The starting design is a 67-residue minibinder that lays two helices and a leading loop against an anti-sigma factor antagonist from Kribbella. All structures and binding effects here are inferred by computation, not measured.

Starting design: PSEPVFSFYRHYSRELRELFERFDELVRELYKILERGGLSPEDRERIIEALRELWIIFRQLVRESAA

Target: MKTPRAIRSARRPAEASGPFVCSWSSVGDCAIVRVAGTVDVRTAPTFAHELHHVITTKLPRLVVDLRRVTAMEATGLDVLADAHDLALHHGGWLRASGAGQWLADLIRATGTNRPLDHYSTLSDALPSYRPAIARPASPMG

The binder's first helix sets Phe20 and Phe23 against target Ala74, and Val27, Tyr31 and Leu34 against target Trp102. Its second helix places Trp55 beside target Leu77 and pairs arginines with target aspartates. Its loop rests Phe8 near target His49.

Each step edits the running best, initially this design. Edited residues always belong to the binder.

## Step 1

Q: With Trp55→Tyr, would the binder hold the target more firmly?

A: No, far less firmly, by prediction. Trp55 lies against target Leu77, Asp78 and Thr110 and hydrogen-bonds to the last one's backbone. The variant cannot be placed reliably, perhaps because tyrosine's smaller ring cannot reproduce both the packing and the bond.

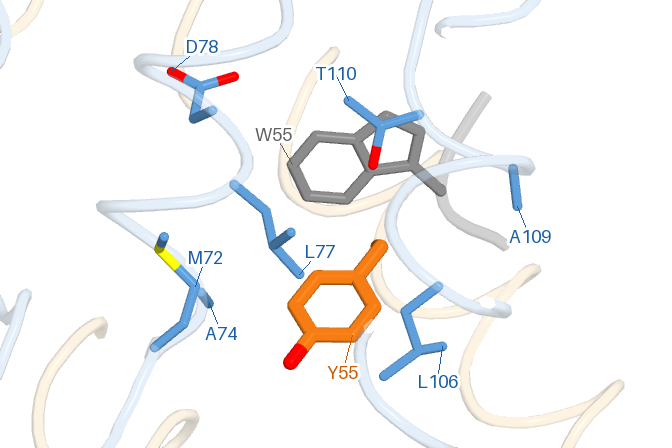
Trp55→Tyr, with the old side chain gray, the new one orange, and target residues including Leu77, Asp78 and Thr110 blue. In every panel, a dashed line is a polar contact in that particular model; some don't hold up in repeat predictions, and the text doesn't count them.

## Step 2

Q: Can you tell whether Val27→Ile + Arg44→Asn + Leu51→Val damages the interface?

A: Yes, predicted binding suffers greatly. Val27 meets target Trp102 and Leu106, which Leu51 grazes, and Arg44 forms a salt bridge with target Asp105. No dependable pose remains; the lost charge may contribute, but no edit is isolated.

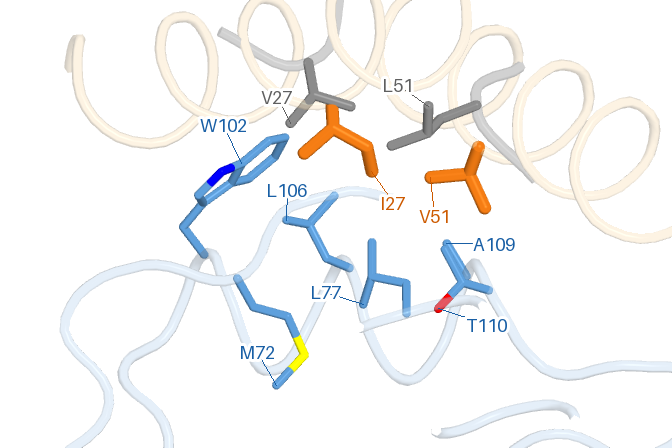
Val27→Ile + Leu51→Val, overlaid on the earlier pose near target Trp102 and Leu106.

## Step 3

Q: Will Glu3→Tyr + Arg44→Leu + Arg59→Met let the binder engage more strongly?

A: No, modelled binding is far weaker, with no clear placement. Glu3 has no steady partner, but Arg44 pairs with target Asp105, and Arg59 with target Asp78, Asp82 and Asp85. Nonpolar replacements probably suit these acids poorly.

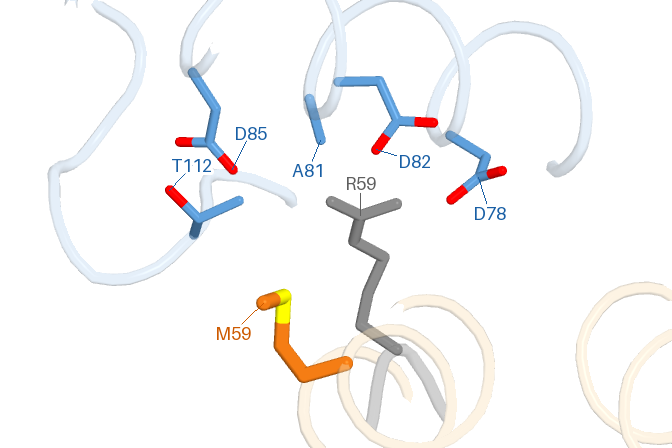
Arg59→Met, overlaid on the earlier pose near target Asp78, Asp82 and Asp85.

## Step 4

Q: Is the Phe6→Tyr variant going to bind worse?

A: No, it is expected to bind about equally, and it is not kept. In the loop, Phe6 only brushes target His49, and tyrosine finds no lasting partner, so little is exchanged.

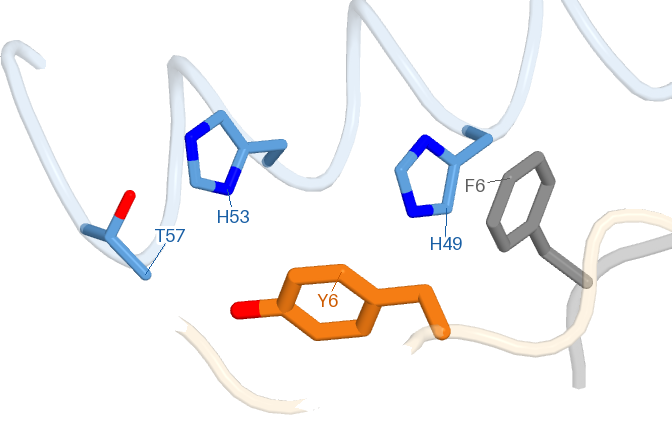
Phe6→Tyr near target His49 and His53, with the old binder overlaid.

## Step 5

Q: Given Arg59→Tyr, would the binder hold on more firmly?

A: No, its predicted hold is far weaker and its position uncertain. Tyrosine cannot form arginine's salt bridges to target Asp78, Asp82 and Asp85. This lone edit suggests that the acidic patch needs a positive partner.

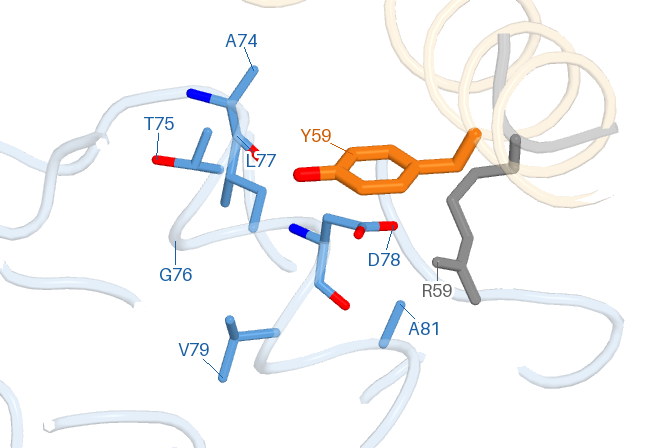
Arg59→Tyr, overlaid on the earlier pose near target Asp78 and Ala81.

## Step 6

Q: Does Phe8→Gly damage the interface?

A: No, computed binding holds about level, though the edit is not kept. Glycine gives up the ring's contacts with target Ala48, His49 and His52. Binder Arg10 also loses its bridges to target Asp78 and Asp82, while binder Arg59 gains target Ala81. These loop contacts appear dispensable here.

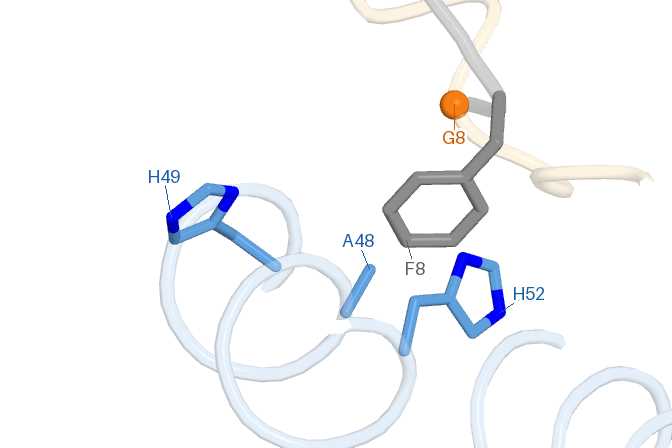
Phe8→Gly beside target Ala48, His49 and His52.

## Step 7

Q: Will Asp24→Leu + Arg28→Asn + Ile48→Leu + Arg59→Tyr strengthen engagement?

A: No, predicted binding falls sharply, leaving no trustworthy pose. Arg28 and Ile48 touch the target only lightly, but Asp24 hydrogen-bonds to target Ala74's backbone, which leucine's side chain cannot do. Arg59→Tyr, already harmful alone, could suffice to explain the fall.

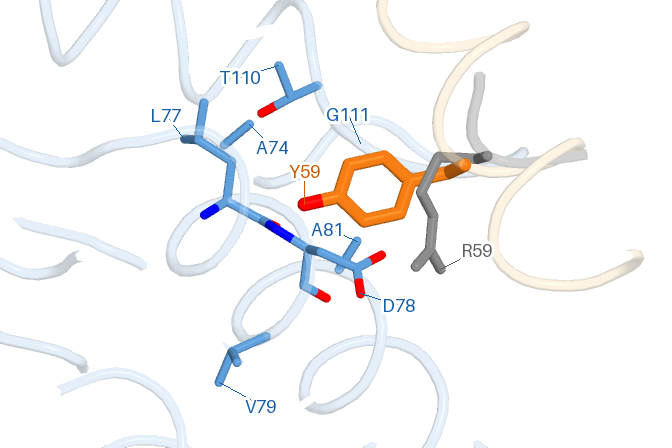
Arg59→Tyr, overlaid on the earlier pose near target Leu77 and Asp78.

## Step 8

Q: Is Glu3→Leu + Phe6→Asn + Phe8→Pro going to bind worse?

A: Yes, far worse in the model, with no settled placement. Of these loop residues, only Phe8 makes substantial contact, around target His49, and glycine there is tolerated. Lost contacts therefore explain little; proline may restrict the loop's shape.

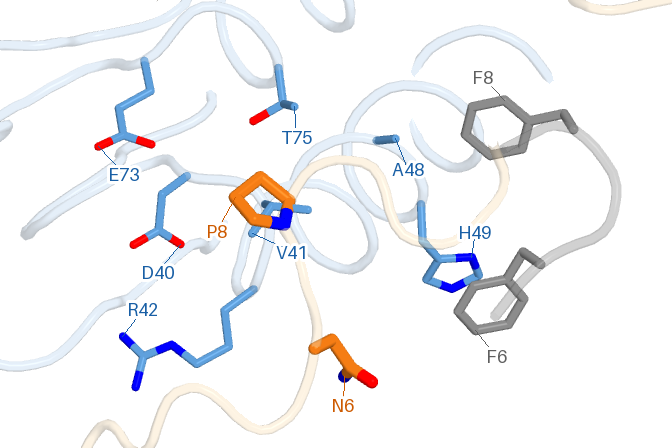
Phe8→Pro + Phe6→Asn, overlaid on the earlier pose near target Ala48 and His49.

## Step 9

Q: With Phe20→Ser + Leu30→Trp + Trp55→His + Arg63→Gly, would the hold be firmer?

A: No, it is predicted to be far looser, and the pose is unresolved. Smaller side chains replace Phe20 at target Ala74 and Thr75, Trp55 at target Leu77, and Arg63 at target Asp82, while position 30 grows beside target Trp102. Losing Trp55 is a plausible cause, given step 1.

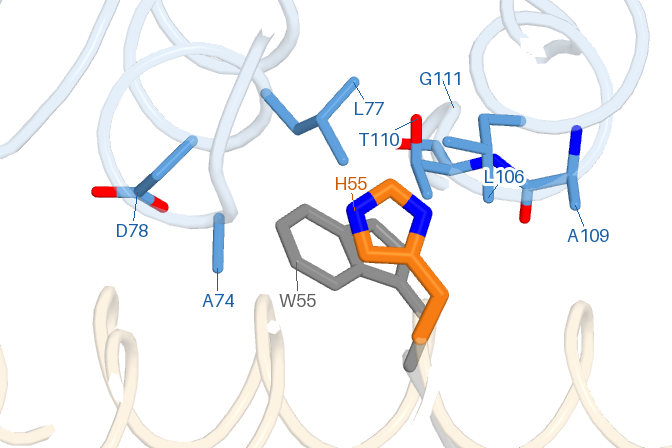
Trp55→His, overlaid on the earlier pose near target Leu77 and Thr110.

## Step 10

Q: Can you tell whether Tyr9→Asp + Phe20→His + Arg52→Ala + Arg59→Lys harms the interface?

A: Yes, modelled binding suffers badly, with no reliable fit. Tyr9 has no steady contact, and lysine preserves position 59's charge. Suspicion falls more on losing Phe20's packing or Arg52's hydrogen bonds to the backbone of target Arg108 and Thr112, though neither is tested alone.

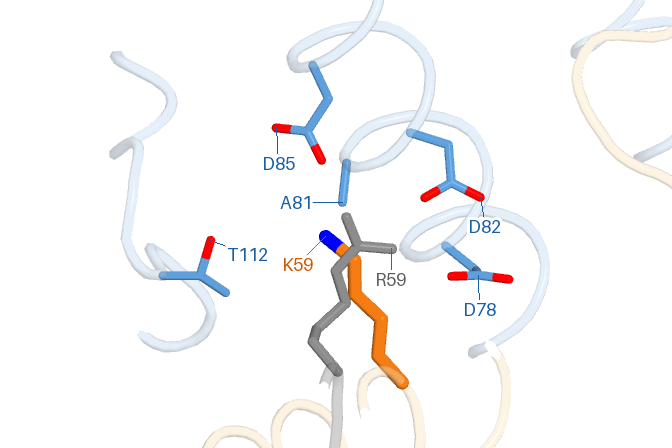
Arg59→Lys beside target Asp78, Asp82 and Asp85.

## Step 11

Q: Will Phe8→Thr + Phe20→Asn + Asp24→Phe + Arg59→Ile make engagement stronger?

A: No, it is expected to be far weaker, and no convincing pose emerges. Beyond the loop edit, Phe20 and Asp24 trade polar and nonpolar character beside target Ala74, and isoleucine offers the target's aspartates no charge. Any of these could contribute.

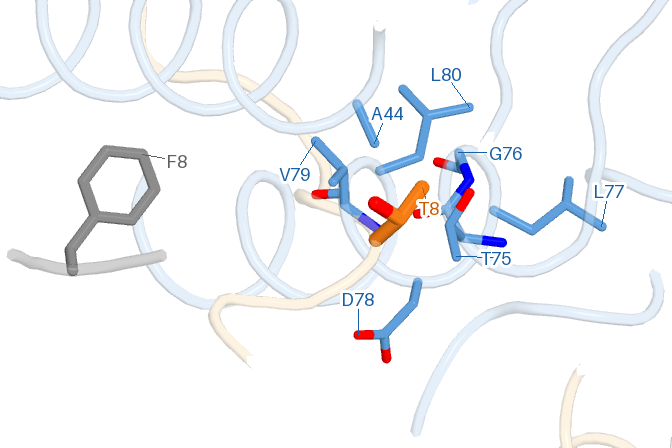
Phe8→Thr, overlaid on the earlier pose near target Ala44 and Thr75.

## Step 12

Q: Is the Leu34→Ser variant going to bind worse?

A: No, it is predicted to bind better and becomes the running best. Serine still touches target Trp102, and binder Leu30 and Arg44 now settle against that ring too. Binder Arg28 gains a bridge to target Glu73, while binder Arg63 loses its bridge to target Asp82. The smaller side chain may let its neighbors approach more closely.

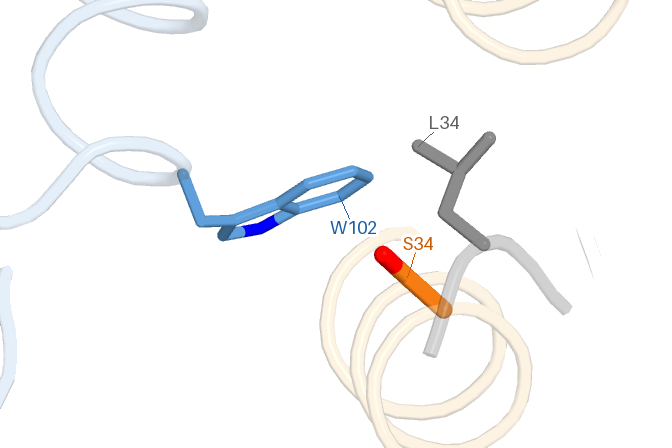
Leu34→Ser beside target Trp102.

## Step 13

Q: Given Tyr9→Asn + Asp24→Asn + Val27→Met + Arg59→Tyr, would the binder hold more firmly?

A: No, far less firmly in the model, which cannot place it securely. In the running best, Tyr9 meets target Pro45, Asp24 target Ala74, and Val27 target Leu106. Removing Arg59's bridges to target Asp78 and Asp82 is again one likely cost.

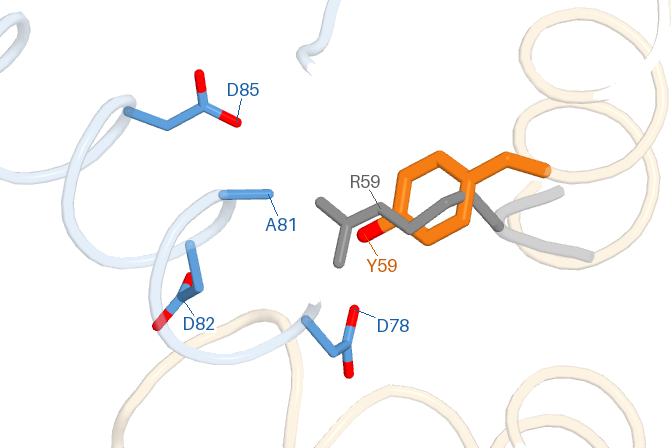
Arg59→Tyr beside target Asp78 and Asp82.

## Step 14

Q: Does Asp24→Asn damage the interface?

A: Yes, predicted binding suffers severely, and the pose becomes doubtful. Asp24 sits near the like-charged target Glu73, so neutralizing it might seem helpful. However, it also hydrogen-bonds to target Ala74's backbone, and a carboxylate may accept that bond better than an amide.

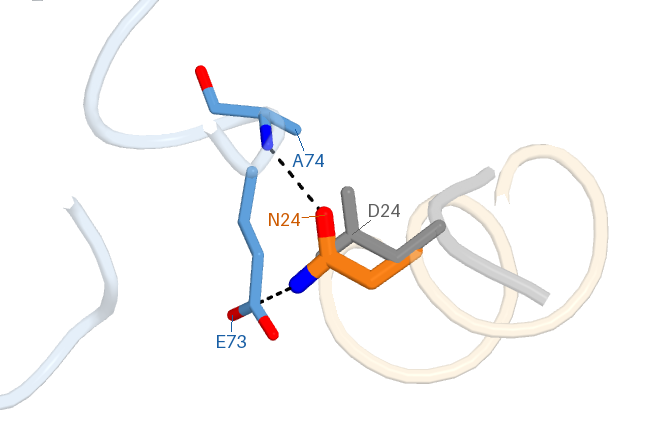
Asp24→Asn beside target Glu73 and Ala74.

## Step 15

Q: Will Phe8→Leu + Phe23→Thr + Val27→Tyr + Leu30→Val let the binder engage more strongly?

A: No, computed binding is far weaker, with no credible placement. Phe8 now only skims target Asp82, but Phe23 covers target Ala74, and Val27 and Leu30 meet target Trp102. Shrinking two helix residues while enlarging the one between may spoil the fit.

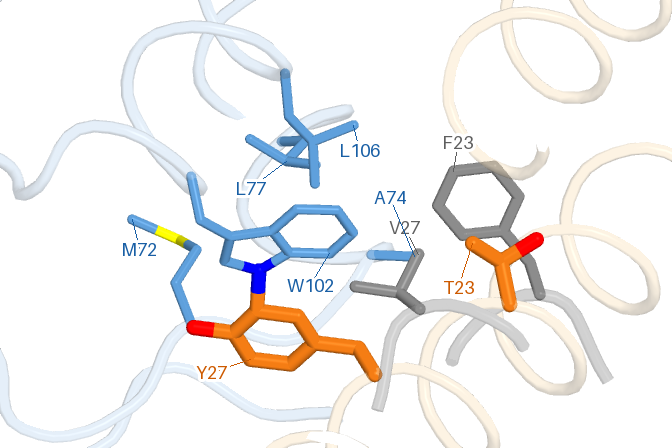
Val27→Tyr + Phe23→Thr beside target Ala74, Trp102 and Leu106.

## Step 16

Q: Is Phe6→Ile + Tyr31→Arg + Arg59→Lys + Ala66→Leu going to bind worse?

A: No, better by prediction, and all four edits join the running best. Unlike Phe6, Ile6 rests on target Asp82 and Leu86, and binder Pro4 also reaches that leucine. Arg31 keeps contact with target Trp102, Lys59 preserves the bridges to target Asp78 and Asp82, and position 66 stays unengaged. New loop packing may explain the gain, though no edit is isolated.

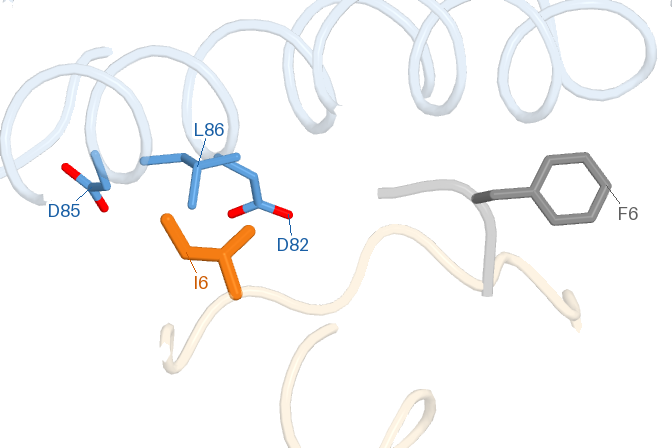
Phe6→Ile near target Asp82 and Leu86, with the old binder overlaid.

## Step 17

Q: With Glu3→Asp, would the binder hold on more firmly?

A: No, less firmly, as modelled. Glu3 grazes target His89, whereas the shorter aspartate makes no steady contact, and binder Pro4 leaves target Leu86 and His89. With charge unchanged, reach seems to matter.

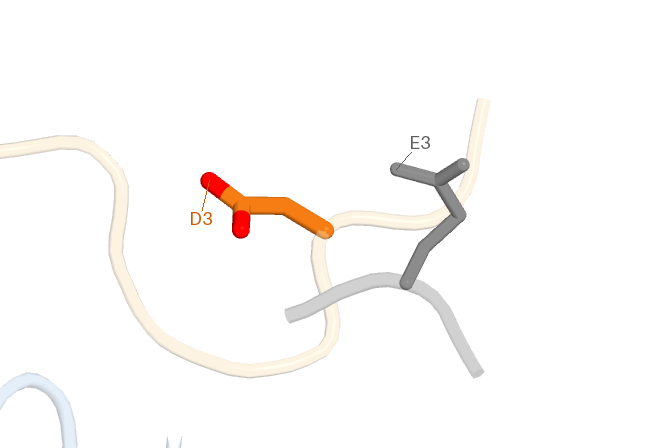
Glu3→Asp with the old binder overlaid, and no target residue near enough to draw.

## Step 18

Q: Can you tell whether Ile6→His + Tyr12→Ser + Val27→Ile + Val62→Leu damages the interface?

A: Yes, predicted binding suffers, and the pose shifts. His6 lets go of target Asp82 and Leu86, Ser12 loses a faint touch on target Thr75, and binder Pro4 and Phe8 lose packing. Positions 27 and 62 keep their partners, which points tentatively to the loop.

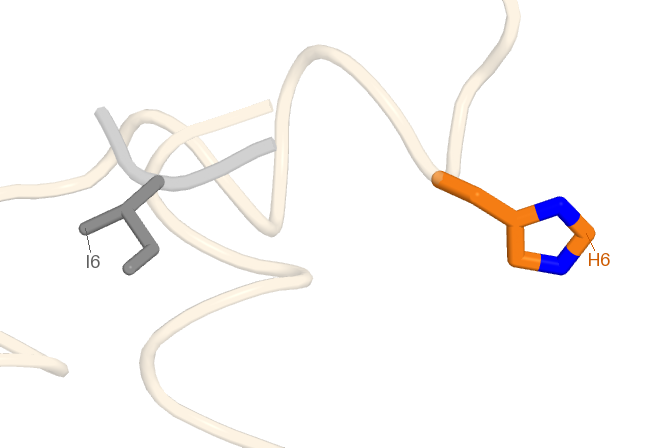
Ile6→His with the old binder overlaid, and no target residue near enough to draw.

## Step 19

Q: Will Phe20→Lys + Leu30→Phe + Ile48→Leu let the binder engage more strongly?

A: Yes, more strongly by prediction, and all three are kept. Lys20 trades packing at target Ala74 for a bridge to target Glu73 and contact with Thr75. Phe30 adds target Asp105 to Trp102, and Leu48 adds target Ala109 to Asp105. Binder Phe23 also gains target Leu77 and Thr110, and binder Glu35 gains target Trp102. Charge pairing and broader packing may both help.

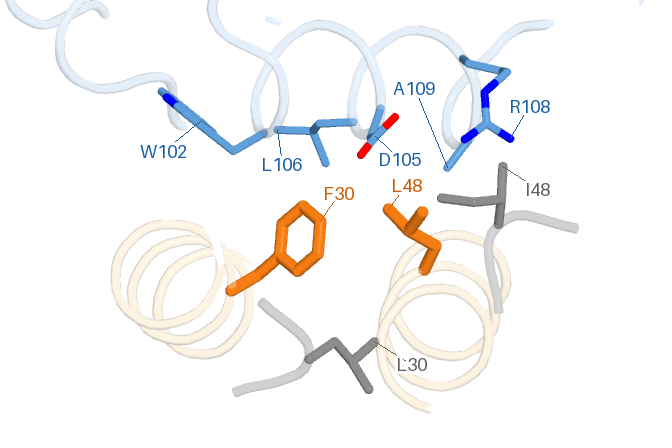
Ile48→Leu + Leu30→Phe beside target Trp102, Asp105 and Ala109.

## The resulting design

Step 19 gives the overall best, predicted to bind far better than the start, with a confidently modelled interface. It carries Phe6→Ile + Phe20→Lys + Leu30→Phe + Tyr31→Arg + Leu34→Ser + Ile48→Leu + Arg59→Lys + Ala66→Leu.

Final design: PSEPVISFYRHYSRELRELKERFDELVREFRKISERGGLSPEDRERILEALRELWIIFKQLVRESLA

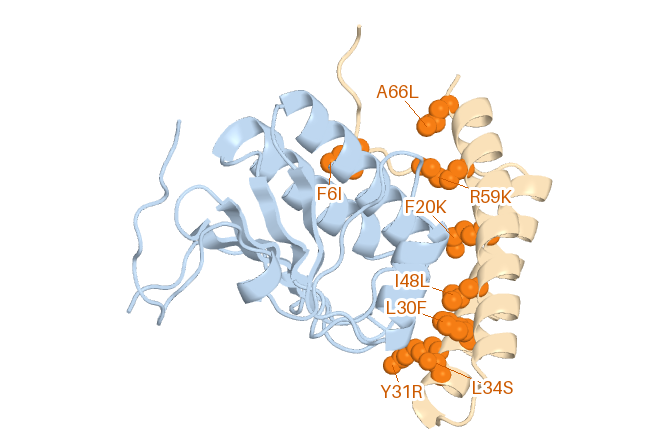
The final complex, with the target pale blue, the binder pale orange, and side chains changed from the start as orange spheres.

The predictions favor a binder with tryptophan at 55 against target Leu77 and Thr110, aspartate at 24 for target Ala74's backbone, and a positive side chain at 59 facing target Asp78 and Asp82. Single edits argue against tyrosine at 55 or 59 and asparagine at 24. They also favor serine over leucine at 34, beside target Trp102, and glutamate over aspartate at 3, near target His89.

With less certainty, since the evidence comes from combined edits, the predictions favor nonpolar residues at binder positions 6, 23, 27, 30 and 48, lysine at 20 for target Glu73, and retained arginines at 44 and 52. Avoid stripping positive charge from opposite the target's acids or loosening the loop from target Leu86, and do not assume that a similar side chain will preserve a hydrogen bond.